# Fitting an antibody to acyl carrier protein

How does an antibody grip a surface where oily side chains lie among negative charges? Burying hydrocarbon is usually favorable, but stripping water from a neighboring carboxylate is costly. This is the problem posed by a largely helical site on acyl carrier protein from Bacillota.

Target sequence: MVFEKIKGIVEEQLDIDEEITKETSFEDMGVDSLDIFQLVVELEEAFEIEIDDSEAASMKTIGDAVEFVEKKIAK

Starting antibody Fv: VH: EVQLVQSGAEVKKPGSSVKVSCKASGGSSEIIILSWVRQAPGQGLEWMGGIDPILGTTNYAQKFQGRVTITADESTSTAYMELSSLRSEDTAVYYCARGELSFDLSADNYPSWGQGTLVTVSS VL: NFMLTQPHSVSESPGKTVTISCTRSSGRILSRLVYWYQQRPGSAPTTVIYRASDRPSGVPDRFSGSIDSSSNSASLTISGLKTEDEADYYCQSLDVRNIIVVFGGGTKLTVL

Predicted starting complex, target first:
Amino acid sequence: MVFEKIKGIVEEQLDIDEEITKETSFEDMGVDSLDIFQLVVELEEAFEIEIDDSEAASMKTIGDAVEFVEKKIAK
Amino acid sequence: EVQLVQSGAEVKKPGSSVKVSCKASGGSSEIIILSWVRQAPGQGLEWMGGIDPILGTTNYAQKFQGRVTITADESTSTAYMELSSLRSEDTAVYYCARGELSFDLSADNYPSWGQGTLVTVSS
Amino acid sequence: NFMLTQPHSVSESPGKTVTISCTRSSGRILSRLVYWYQQRPGSAPTTVIYRASDRPSGVPDRFSGSIDSSSNSASLTISGLKTEDEADYYCQSLDVRNIIVVFGGGTKLTVL
């Protein structure tokens, strides 16, 4: 579903060795602001949505990303 | 407000190298992509490569791979572009441009451009 | 990667409105990655639009930008044209996966 698709995008982009859950924070994965920027762009392209700057700035965990995507695709 | 000041014009012979500098004033420690872009007389803008000055990661346009080296010295807020094996078709104005790839809600998240550096390659 | 295609030139009379297109060849055009630059003869480019529709401080509000998803294009619109708007205009976007900057070929705007 949305979580599994986002997890796949994050794993491909960041070459993560650890298990990713909705509670996984971007800070704990050691990602920087460029990685977050790339992730947001990848999500916008993959799900055909737009994520504004305030939403992107508030995105701290994988779960946040799932929530934003689900809200955008639910109409 | 970030200002980008580039080094002065250069006249070079074919086969030599040129190194152009780009110093940011009013800079910050924010994540940026600093690009080098050239413009031959009467031509459009041509991206050469860029650097993330915090990570040190560089990316080059395929056309310039092997001839261009982009570096940054964060302690002086200065980036450098070195182009080797110069030819007459490398005659151009060389610009640096500094963009910000972040979601900081500050008002001015747009690229700034240096004034340009004319490099003339002639025998 | 992708290309950005602009018309080579456009012209219009003072006081009128002009629209300059920028079409992305592959992959979806994304507003956060679209920039427009103005370059007057002999001068460095300056940013007139960023994130597809935002204006830097000091850029007149007669400059506006938009995205058309159906044509996979961005547009720069200049209303109330002035002779000082005569310049070259470039769109730019980013191939974010490879961190490669892509410029359009540029559009020469003539105001006559």
């Amino acid at each position: 579903m949305v979580f599994e698709k986002i997890k796949g995008i994050v794993e491909e982009q960041l070459d993560i060795d650890e298990e990713i859950t909705k509670e996984t924070s971007f800070e704990d994965m050691g990602v920087d602001s460029l990685d977050i920027f790339q992730l947001v762009v990848e999500l916008e392209e993959a799900f055909e949505i737009e994520i504004d700057d305030s939403e992107a700035a508030s995105m701290k965990t994988i779960g946040d990303a799932v929530e934003f995507v689900e809200k955008k695709i639910a109409k | 407000e970030v200002q980008l000041v580039q080094s002065g014009a250069e006249v070079k012979k074919p086969g030599s190298s040129v190194k152009v500098s780009c110093k940011a004033s009013g800079g910050s420690s924010e994540i940026i992509i600093l690009s080098w872009v050239r413009q031959a007389p009467g031509q459009g803008l041509e991206w050469m490569g860029g650097i993330d000055p915090i990570l040190g990661t560089t990316n080059y346009a395929q056309k310039f791979q092997g001839r261009v080296t982009i570096t940054a010295d964060e302690s002086t807020s200065t980036a450098y572009m070195e182009l080797s094996s110069l030819r007459s078709e490398d005659t151009a104005v060389y610009y640096c441009a500094r963009g910000e790839l972040s979601f900081d809600l500050s008002a001015d998240n747009y690229p700034s451009w240096g004034q340009g550096t004319l490099v003339t390659v002639s025998s | 990667n992708f290309m950005l295609t602009q018309p080579h030139s456009v012209s219009e009379s003072p006081g009128k409105t002009v629209t300059i297109s920028c079409t992305r060849s592959s992959g979806r055009i994304l507003s956060r990655l679209v920039y427009w630059y103005q370059q007057r003869p002999g001068s460095a480019p300056t940013t007139v639009i960023y994130r597809a529709s935002d204006r830097p401080s000091g850029v007149p509000d007669r400059f506006s930008g938009s995205i058309d998803s159906s044509s996979n294009s961005a547009s720069l619109t200049i209303s109330g044209l002035k002779t000082e708007d005569e310049a070259d205009y470039y769109c730019q976007s980013l191939d974010v996966r490879n961190i490669i900057v892509v410029f359009g070929g540029g559009t020469k705007l003539t105001v006559l």

Every structure and every change in binding described here is a computational prediction, unconfirmed by measurement. Binder residues carry H: for the heavy chain or L: for the light chain and are numbered sequentially along each. Target residues have no prefix.

## H:D104S/H:L105R

Q: Is the H:D104S/H:L105R candidate predicted to bind more strongly than the starting design?

A: Yes, it is predicted to be stronger. In CDR-H3, H:L105 rests against D53 and S54, whereas the arginine forms a salt bridge with D53. H:D104 has no lasting contact, and the serine only grazes D53. Removing a negative charge and adding a positive one plausibly suits this acidic patch, though neither replacement can be credited alone. Both are carried forward.

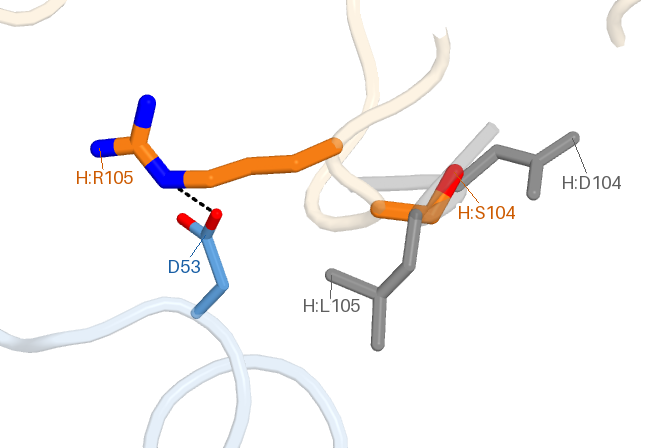
H:D104S/H:L105R near target D53, with the old binder laid onto the new pose, old side chains in gray, new ones in orange and the target in blue. These views use one predicted model apiece and draw its polar contacts as dashes; the discussion ignores those that don't recur across predictions.

## H:F103L/L:L33M

Q: In which direction is H:F103L/L:L33M expected to shift affinity?

A: Downward; predicted affinity drops below that of the best design so far. H:F103 in CDR-H3 nestles against I36, F37, V40 and A56. Leucine keeps F37 and V40 and meets D53, but misses I36 and A56. In CDR-L1, methionine at L:33 keeps F37 and gives up V41. Thinner hydrophobic packing at either position could explain the decline, and neither replacement is kept.

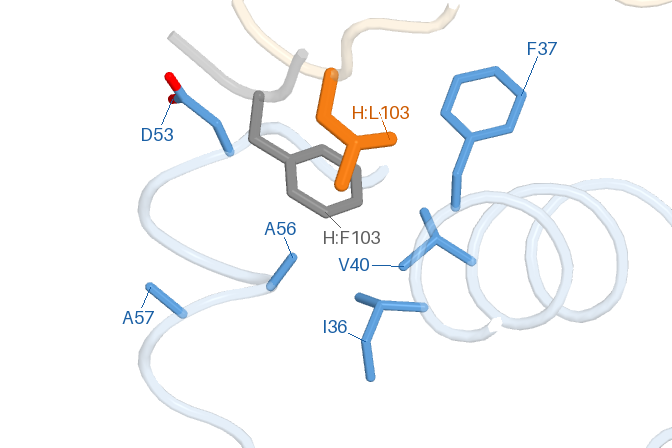
H:F103L with target I36, F37, V40, D53, A56 and A57.

## L:S31K

Q: What does L:S31K do to modelled binding?

A: Nothing notable; predicted binding holds steady. L:S31 in CDR-L1 hydrogen-bonds to E50, while lysine merely brushes that residue. A positive charge that forms no salt bridge apparently brings no net benefit here. Serine stays.

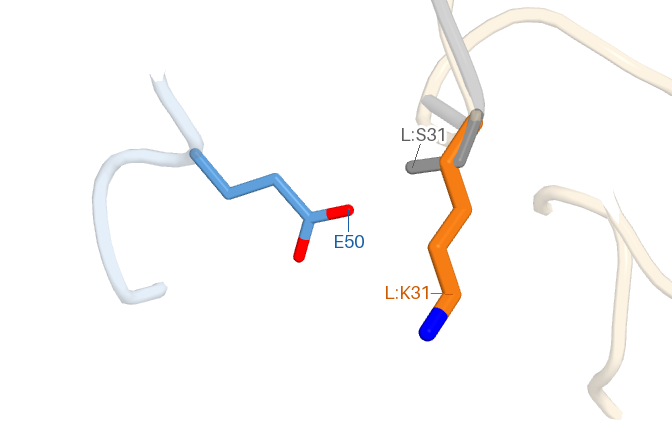
L:S31K beside target E50.

## H:F103R/L:R28N

Q: Is H:F103R/L:R28N predicted to be a stronger binder?

A: No, it is predicted to be far weaker. Beforehand, H:F103 covers the hydrophobic patch around F37, and L:R28 in CDR-L1 hydrogen-bonds to the E44 backbone and lies against E45 and E48. The candidate cannot be placed reliably, so its contacts are unknown. Putting a charge on the oily patch may be costly, as may shortening L:R28. The pair is dropped.

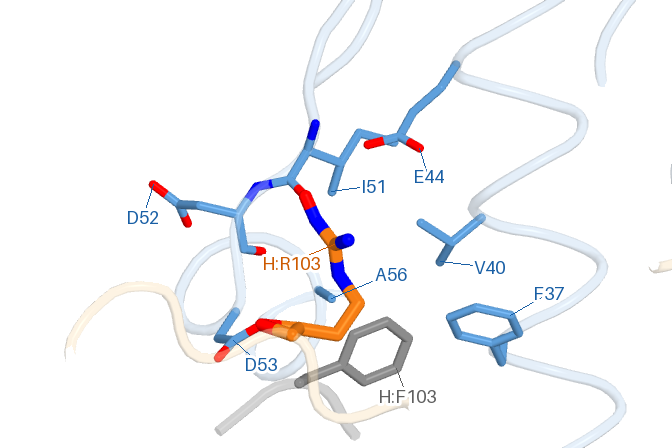
H:F103R with target residues including F37, V40, E44, D53 and A56.

## L:S31G

Q: Which way does L:S31G move computed affinity?

A: Sharply downward, by the prediction. The serine hydroxyl that can bond to E50 is gone, and no dependable binding arrangement emerges. Yet lysine also gives up that bond, at no evident cost. A likelier explanation is that glycine makes CDR-L1 too flexible to hold its neighbors in position. Serine is retained.

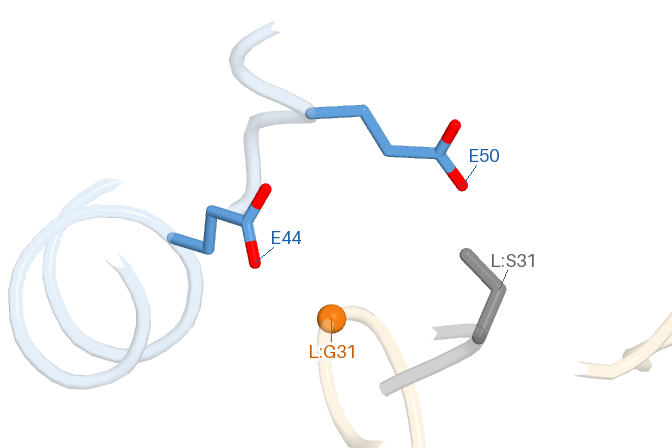
L:S31G laid onto the earlier design's pose, with target E44 and E50.

## H:E30P

Q: What is H:E30P expected to do to binding?

A: Very little; computed binding stays about level. Neither glutamate nor proline at this CDR-H1 position keeps contact with the target, which may be why losing a charge and restricting the backbone goes unnoticed. The replacement is not adopted.

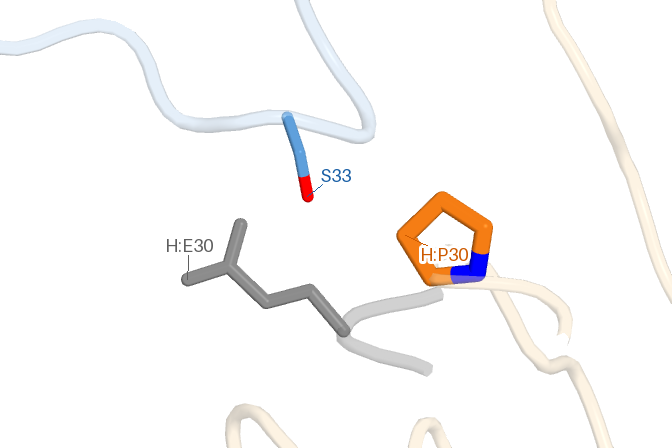
H:E30P with target S33.

## L:L30R

Q: Does L:L30R give a stronger binder in the model?

A: No, the modelled binder is much weaker. L:L30 in CDR-L1 leans on V41 and E45; with arginine, the position of the antibody becomes uncertain. Although acids surround this spot, a compact nonpolar side chain seems to suit V41 better than a long charged one. Leucine stays.

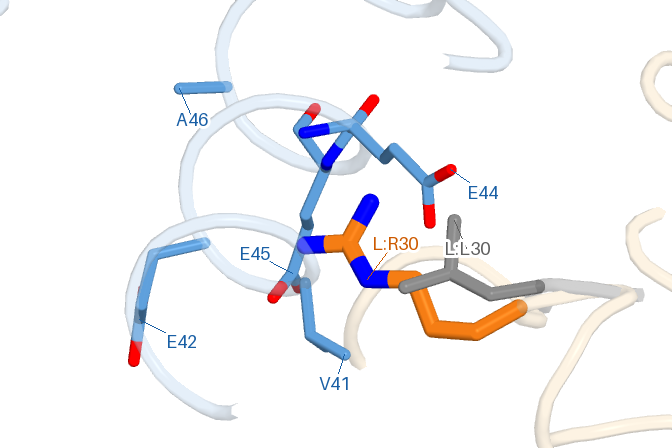
L:L30R laid onto the earlier design's pose, with target V41, E42, E44, E45 and A46.

## H:G99F

Q: In which direction should we expect H:G99F to shift affinity?

A: Upward; predicted affinity rises. Neither residue at this position near the base of CDR-H3 holds on to the target, and elsewhere H:I31 loses its packing against S33, so the contacts do not explain the gain. Phenylalanine might brace the loop from within the antibody. It joins H:D104S/H:L105R in the best design so far.

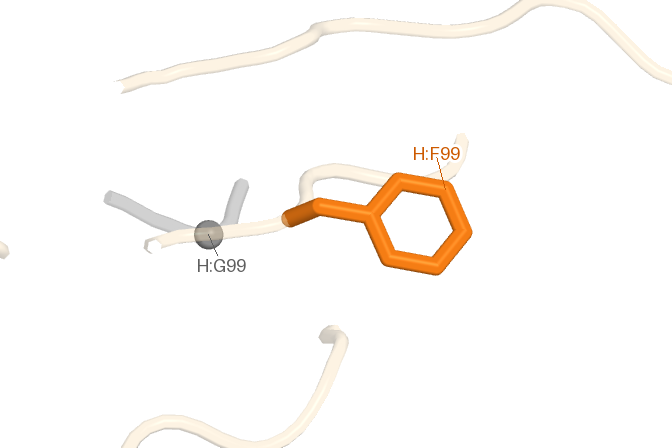
H:G99F, with no target residue near enough to draw.

## H:F103Y/L:S31G

Q: What does H:F103Y/L:S31G do to predicted binding?

A: It greatly weakens predicted binding. In the best design so far, H:F103 touches I36, F37, V40, D53 and A56, and L:S31 now hydrogen-bonds to E45 through both backbone and side chain. The candidate has no trustworthy placement. Because L:S31G is already damaging alone, we cannot tell what the tyrosine hydroxyl contributes. Both are set aside.

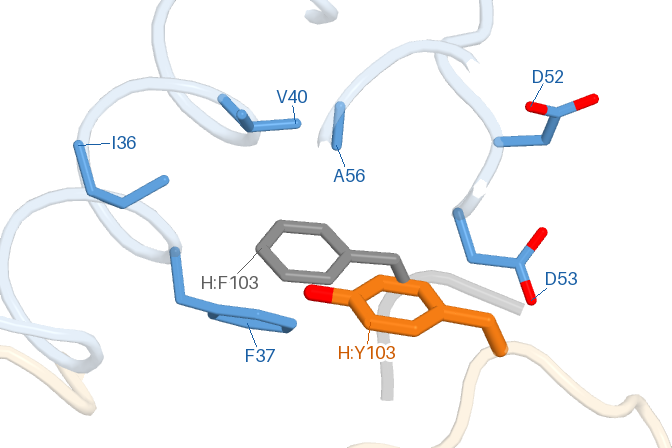
H:F103Y laid onto the earlier design's pose, with target I36, F37, V40, D52, D53 and A56.

## H:S104W/L:R32K

Q: Is H:S104W/L:R32K computed to be a stronger binder?

A: No, it is computed to be far weaker. Where H:S104 only skims D53, tryptophan lies against D52 and D53 and hydrogen-bonds to D53. In CDR-L1, lysine preserves the V41 packing and E44 salt bridge of L:R32, but loses its hydrogen bond to the I51 backbone. Elsewhere, H:F103 parts from I36, H:R105 loses its bridge to E44, and L:R97 its bond to the backbone of target L14.

Arginine's broad guanidinium group may span partners that lysine cannot, or the bulky tryptophan may displace its neighbors. Neither replacement goes forward.

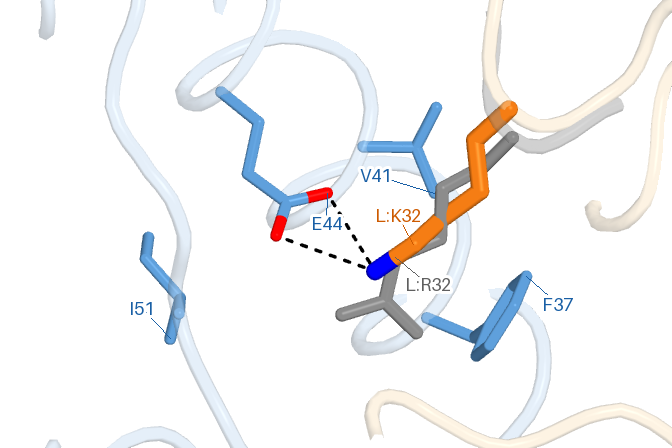
L:R32K with target F37, V41, E44 and I51.

## H:F103M/L:S31A

Q: Which way is H:F103M/L:S31A predicted to move affinity?

A: Downward; expected affinity falls. Methionine keeps much of the packing of H:F103 and adds a backbone-to-backbone hydrogen bond with D53, but loses A56. Alanine at L:31 keeps the backbone bond to E45 and lacks the side-chain one. New contacts from H:I31 to S33 and from the H:R105 backbone to D52 do not compensate. The missing ring, the missing hydroxyl or both may matter, and the candidate is dropped.

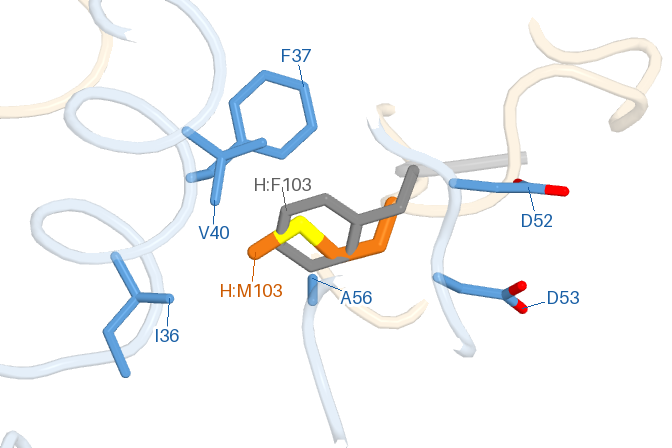
H:F103M with target I36, F37, V40, D52, D53 and A56.

## H:F103Y/H:R105P

Q: How does H:F103Y/H:R105P affect modelled binding?

A: It weakens modelled binding severely. Tyrosine retains F37, D53 and A56 but leaves I36 and V40. H:R105, which now forms salt bridges with E44 and E50, becomes a proline with no lasting contact. The antibody shifts: H:I31 gains S33 and target L34, H:L55 leaves D32, and L:R28 trades E42 and A46 for E48. Lost charge pairing, a constrained loop and a hydroxyl on an oily patch are all plausible causes. The pair is not kept.

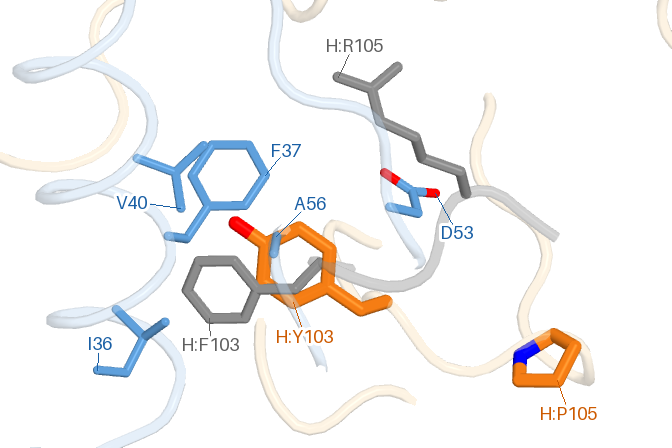
H:F103Y/H:R105P, with the old binder laid onto the new pose, beside target I36, F37, V40, D53 and A56.

## H:R105S/L:L30R

Q: Is H:R105S/L:L30R expected to bind more strongly?

A: No, it is expected to bind far more weakly. Serine at H:105 gives up the bridges to E44 and E50. Arginine at L:30 still lies against V41 and E45, and turns leucine's packing with E42 into a salt bridge. L:R32 gains F37, but H:F103 loses I36, L:R28 loses A46, and L:R97 loses its backbone bond to Q38. The new bridge evidently fails to offset the disruption. Since L:L30R also fares badly alone, the serine's share is unclear. Both are discarded.

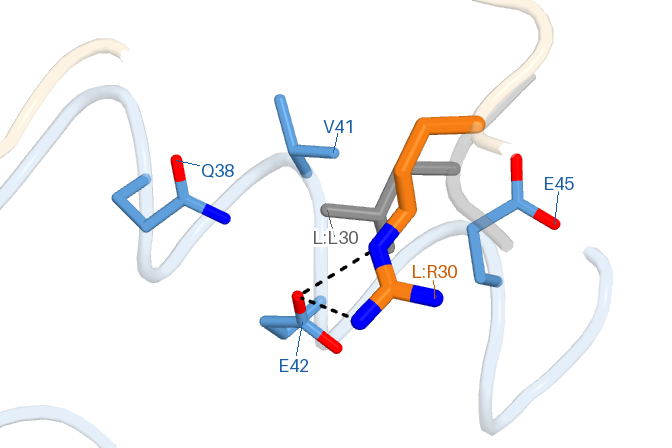
L:L30R with target Q38, V41, E42 and E45.

## H:L34D

Q: In which direction does H:L34D shift predicted affinity?

A: Neither; predicted affinity is about unchanged. This CDR-H1 position has no persistent target contact as leucine or as aspartate. H:F103 slips off I36, which suggests that losing this contact need not be costly by itself. Leucine remains.

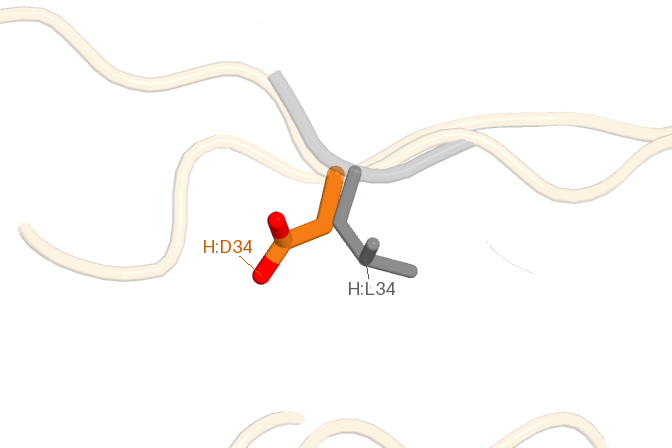
H:L34D, with no target residue near enough to draw.

## H:F103G/L:L30D

Q: What does H:F103G/L:L30D do to computed binding?

A: It weakens computed binding greatly. Glycine removes the ring that covers I36, F37, V40, D53 and A56. Aspartate puts a negative charge where L:L30 rests against V41, E42 and E45. The model finds no convincing way to seat this candidate. An uncovered hydrophobic patch and repulsion from the glutamates are both reasonable explanations, but we cannot separate them. Neither replacement is kept.

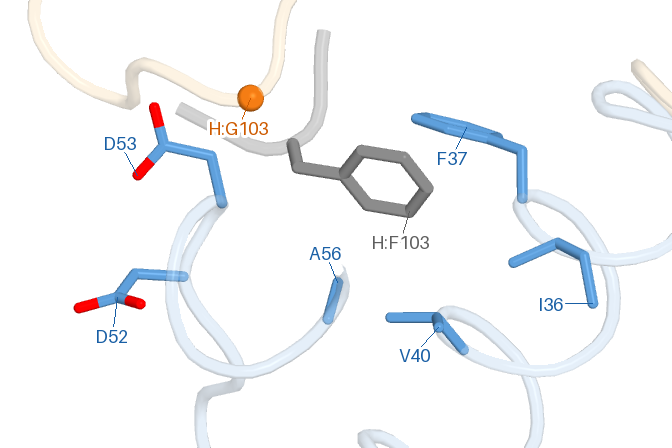
H:F103G laid onto the earlier design's pose, with target I36, F37, V40, D52, D53 and A56.

## H:N109E

Q: Is the H:N109E candidate predicted to be a stronger binder?

A: No, it is predicted to be much weaker. Neither asparagine nor glutamate at this CDR-H3 position steadily engages the target. L:R97 loses its hydrogen bond to the backbone of target L14, but that hardly explains so large a fall. Glutamate might disturb the loop or repel the acidic target, although H:L34D shows that added negative charge is not always penalized. Asparagine stays.

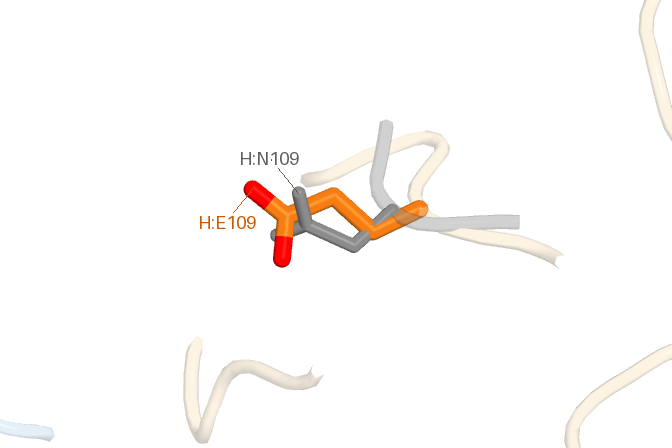
H:N109E, with no target residue near enough to draw.

## H:G99F/H:D104S/H:L105R and what the target wants

The best design overall carries H:G99F/H:D104S/H:L105R. It is predicted to bind far better than the starting design, with moderate confidence in the modelled interface.

Final antibody Fv: VH: EVQLVQSGAEVKKPGSSVKVSCKASGGSSEIIILSWVRQAPGQGLEWMGGIDPILGTTNYAQKFQGRVTITADESTSTAYMELSSLRSEDTAVYYCARFELSFSRSADNYPSWGQGTLVTVSS VL: NFMLTQPHSVSESPGKTVTISCTRSSGRILSRLVYWYQQRPGSAPTTVIYRASDRPSGVPDRFSGSIDSSSNSASLTISGLKTEDEADYYCQSLDVRNIIVVFGGGTKLTVL

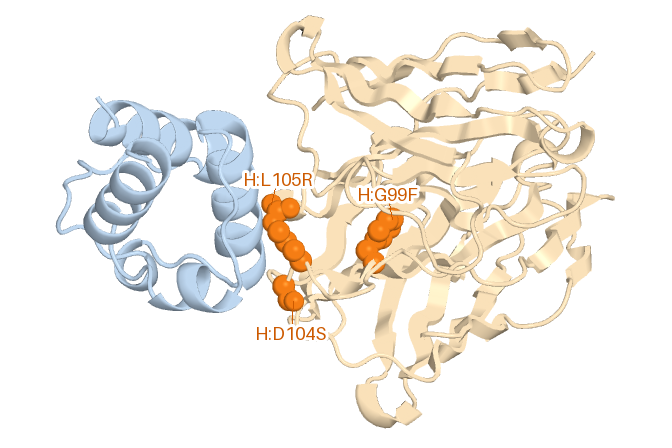
The whole final complex, with the target in pale blue, the binder in pale orange and the side chains of H:G99F/H:D104S/H:L105R as orange spheres.

The predictions favor a nonpolar center: phenylalanine at H:103 over F37, V40 and A56, leucines at L:30 and L:33 on V41, and L:V96 against target L34 and F37. Every candidate replacing H:F103 fares worse, though each also carries a second replacement.

Around that center, they favor positive charges and hydrogen-bond donors. H:R105 pairs with E44 and E50, L:R32 with E44 and the I51 backbone, L:R28 with E42, and L:R97 with D35, while L:S31 bonds to E45. The case for L:V96 and L:R97 rests on modelled contacts alone. Away from direct contact, phenylalanine is preferred to glycine at H:99.

The predictions argue against charged residues at L:30, glycine at L:31, glutamate at H:109, and combinations that give up H:F103 or the arginines at H:105, L:28 or L:32. They favor matching the target's acids with positive charge while keeping its oily patch covered by hydrocarbon.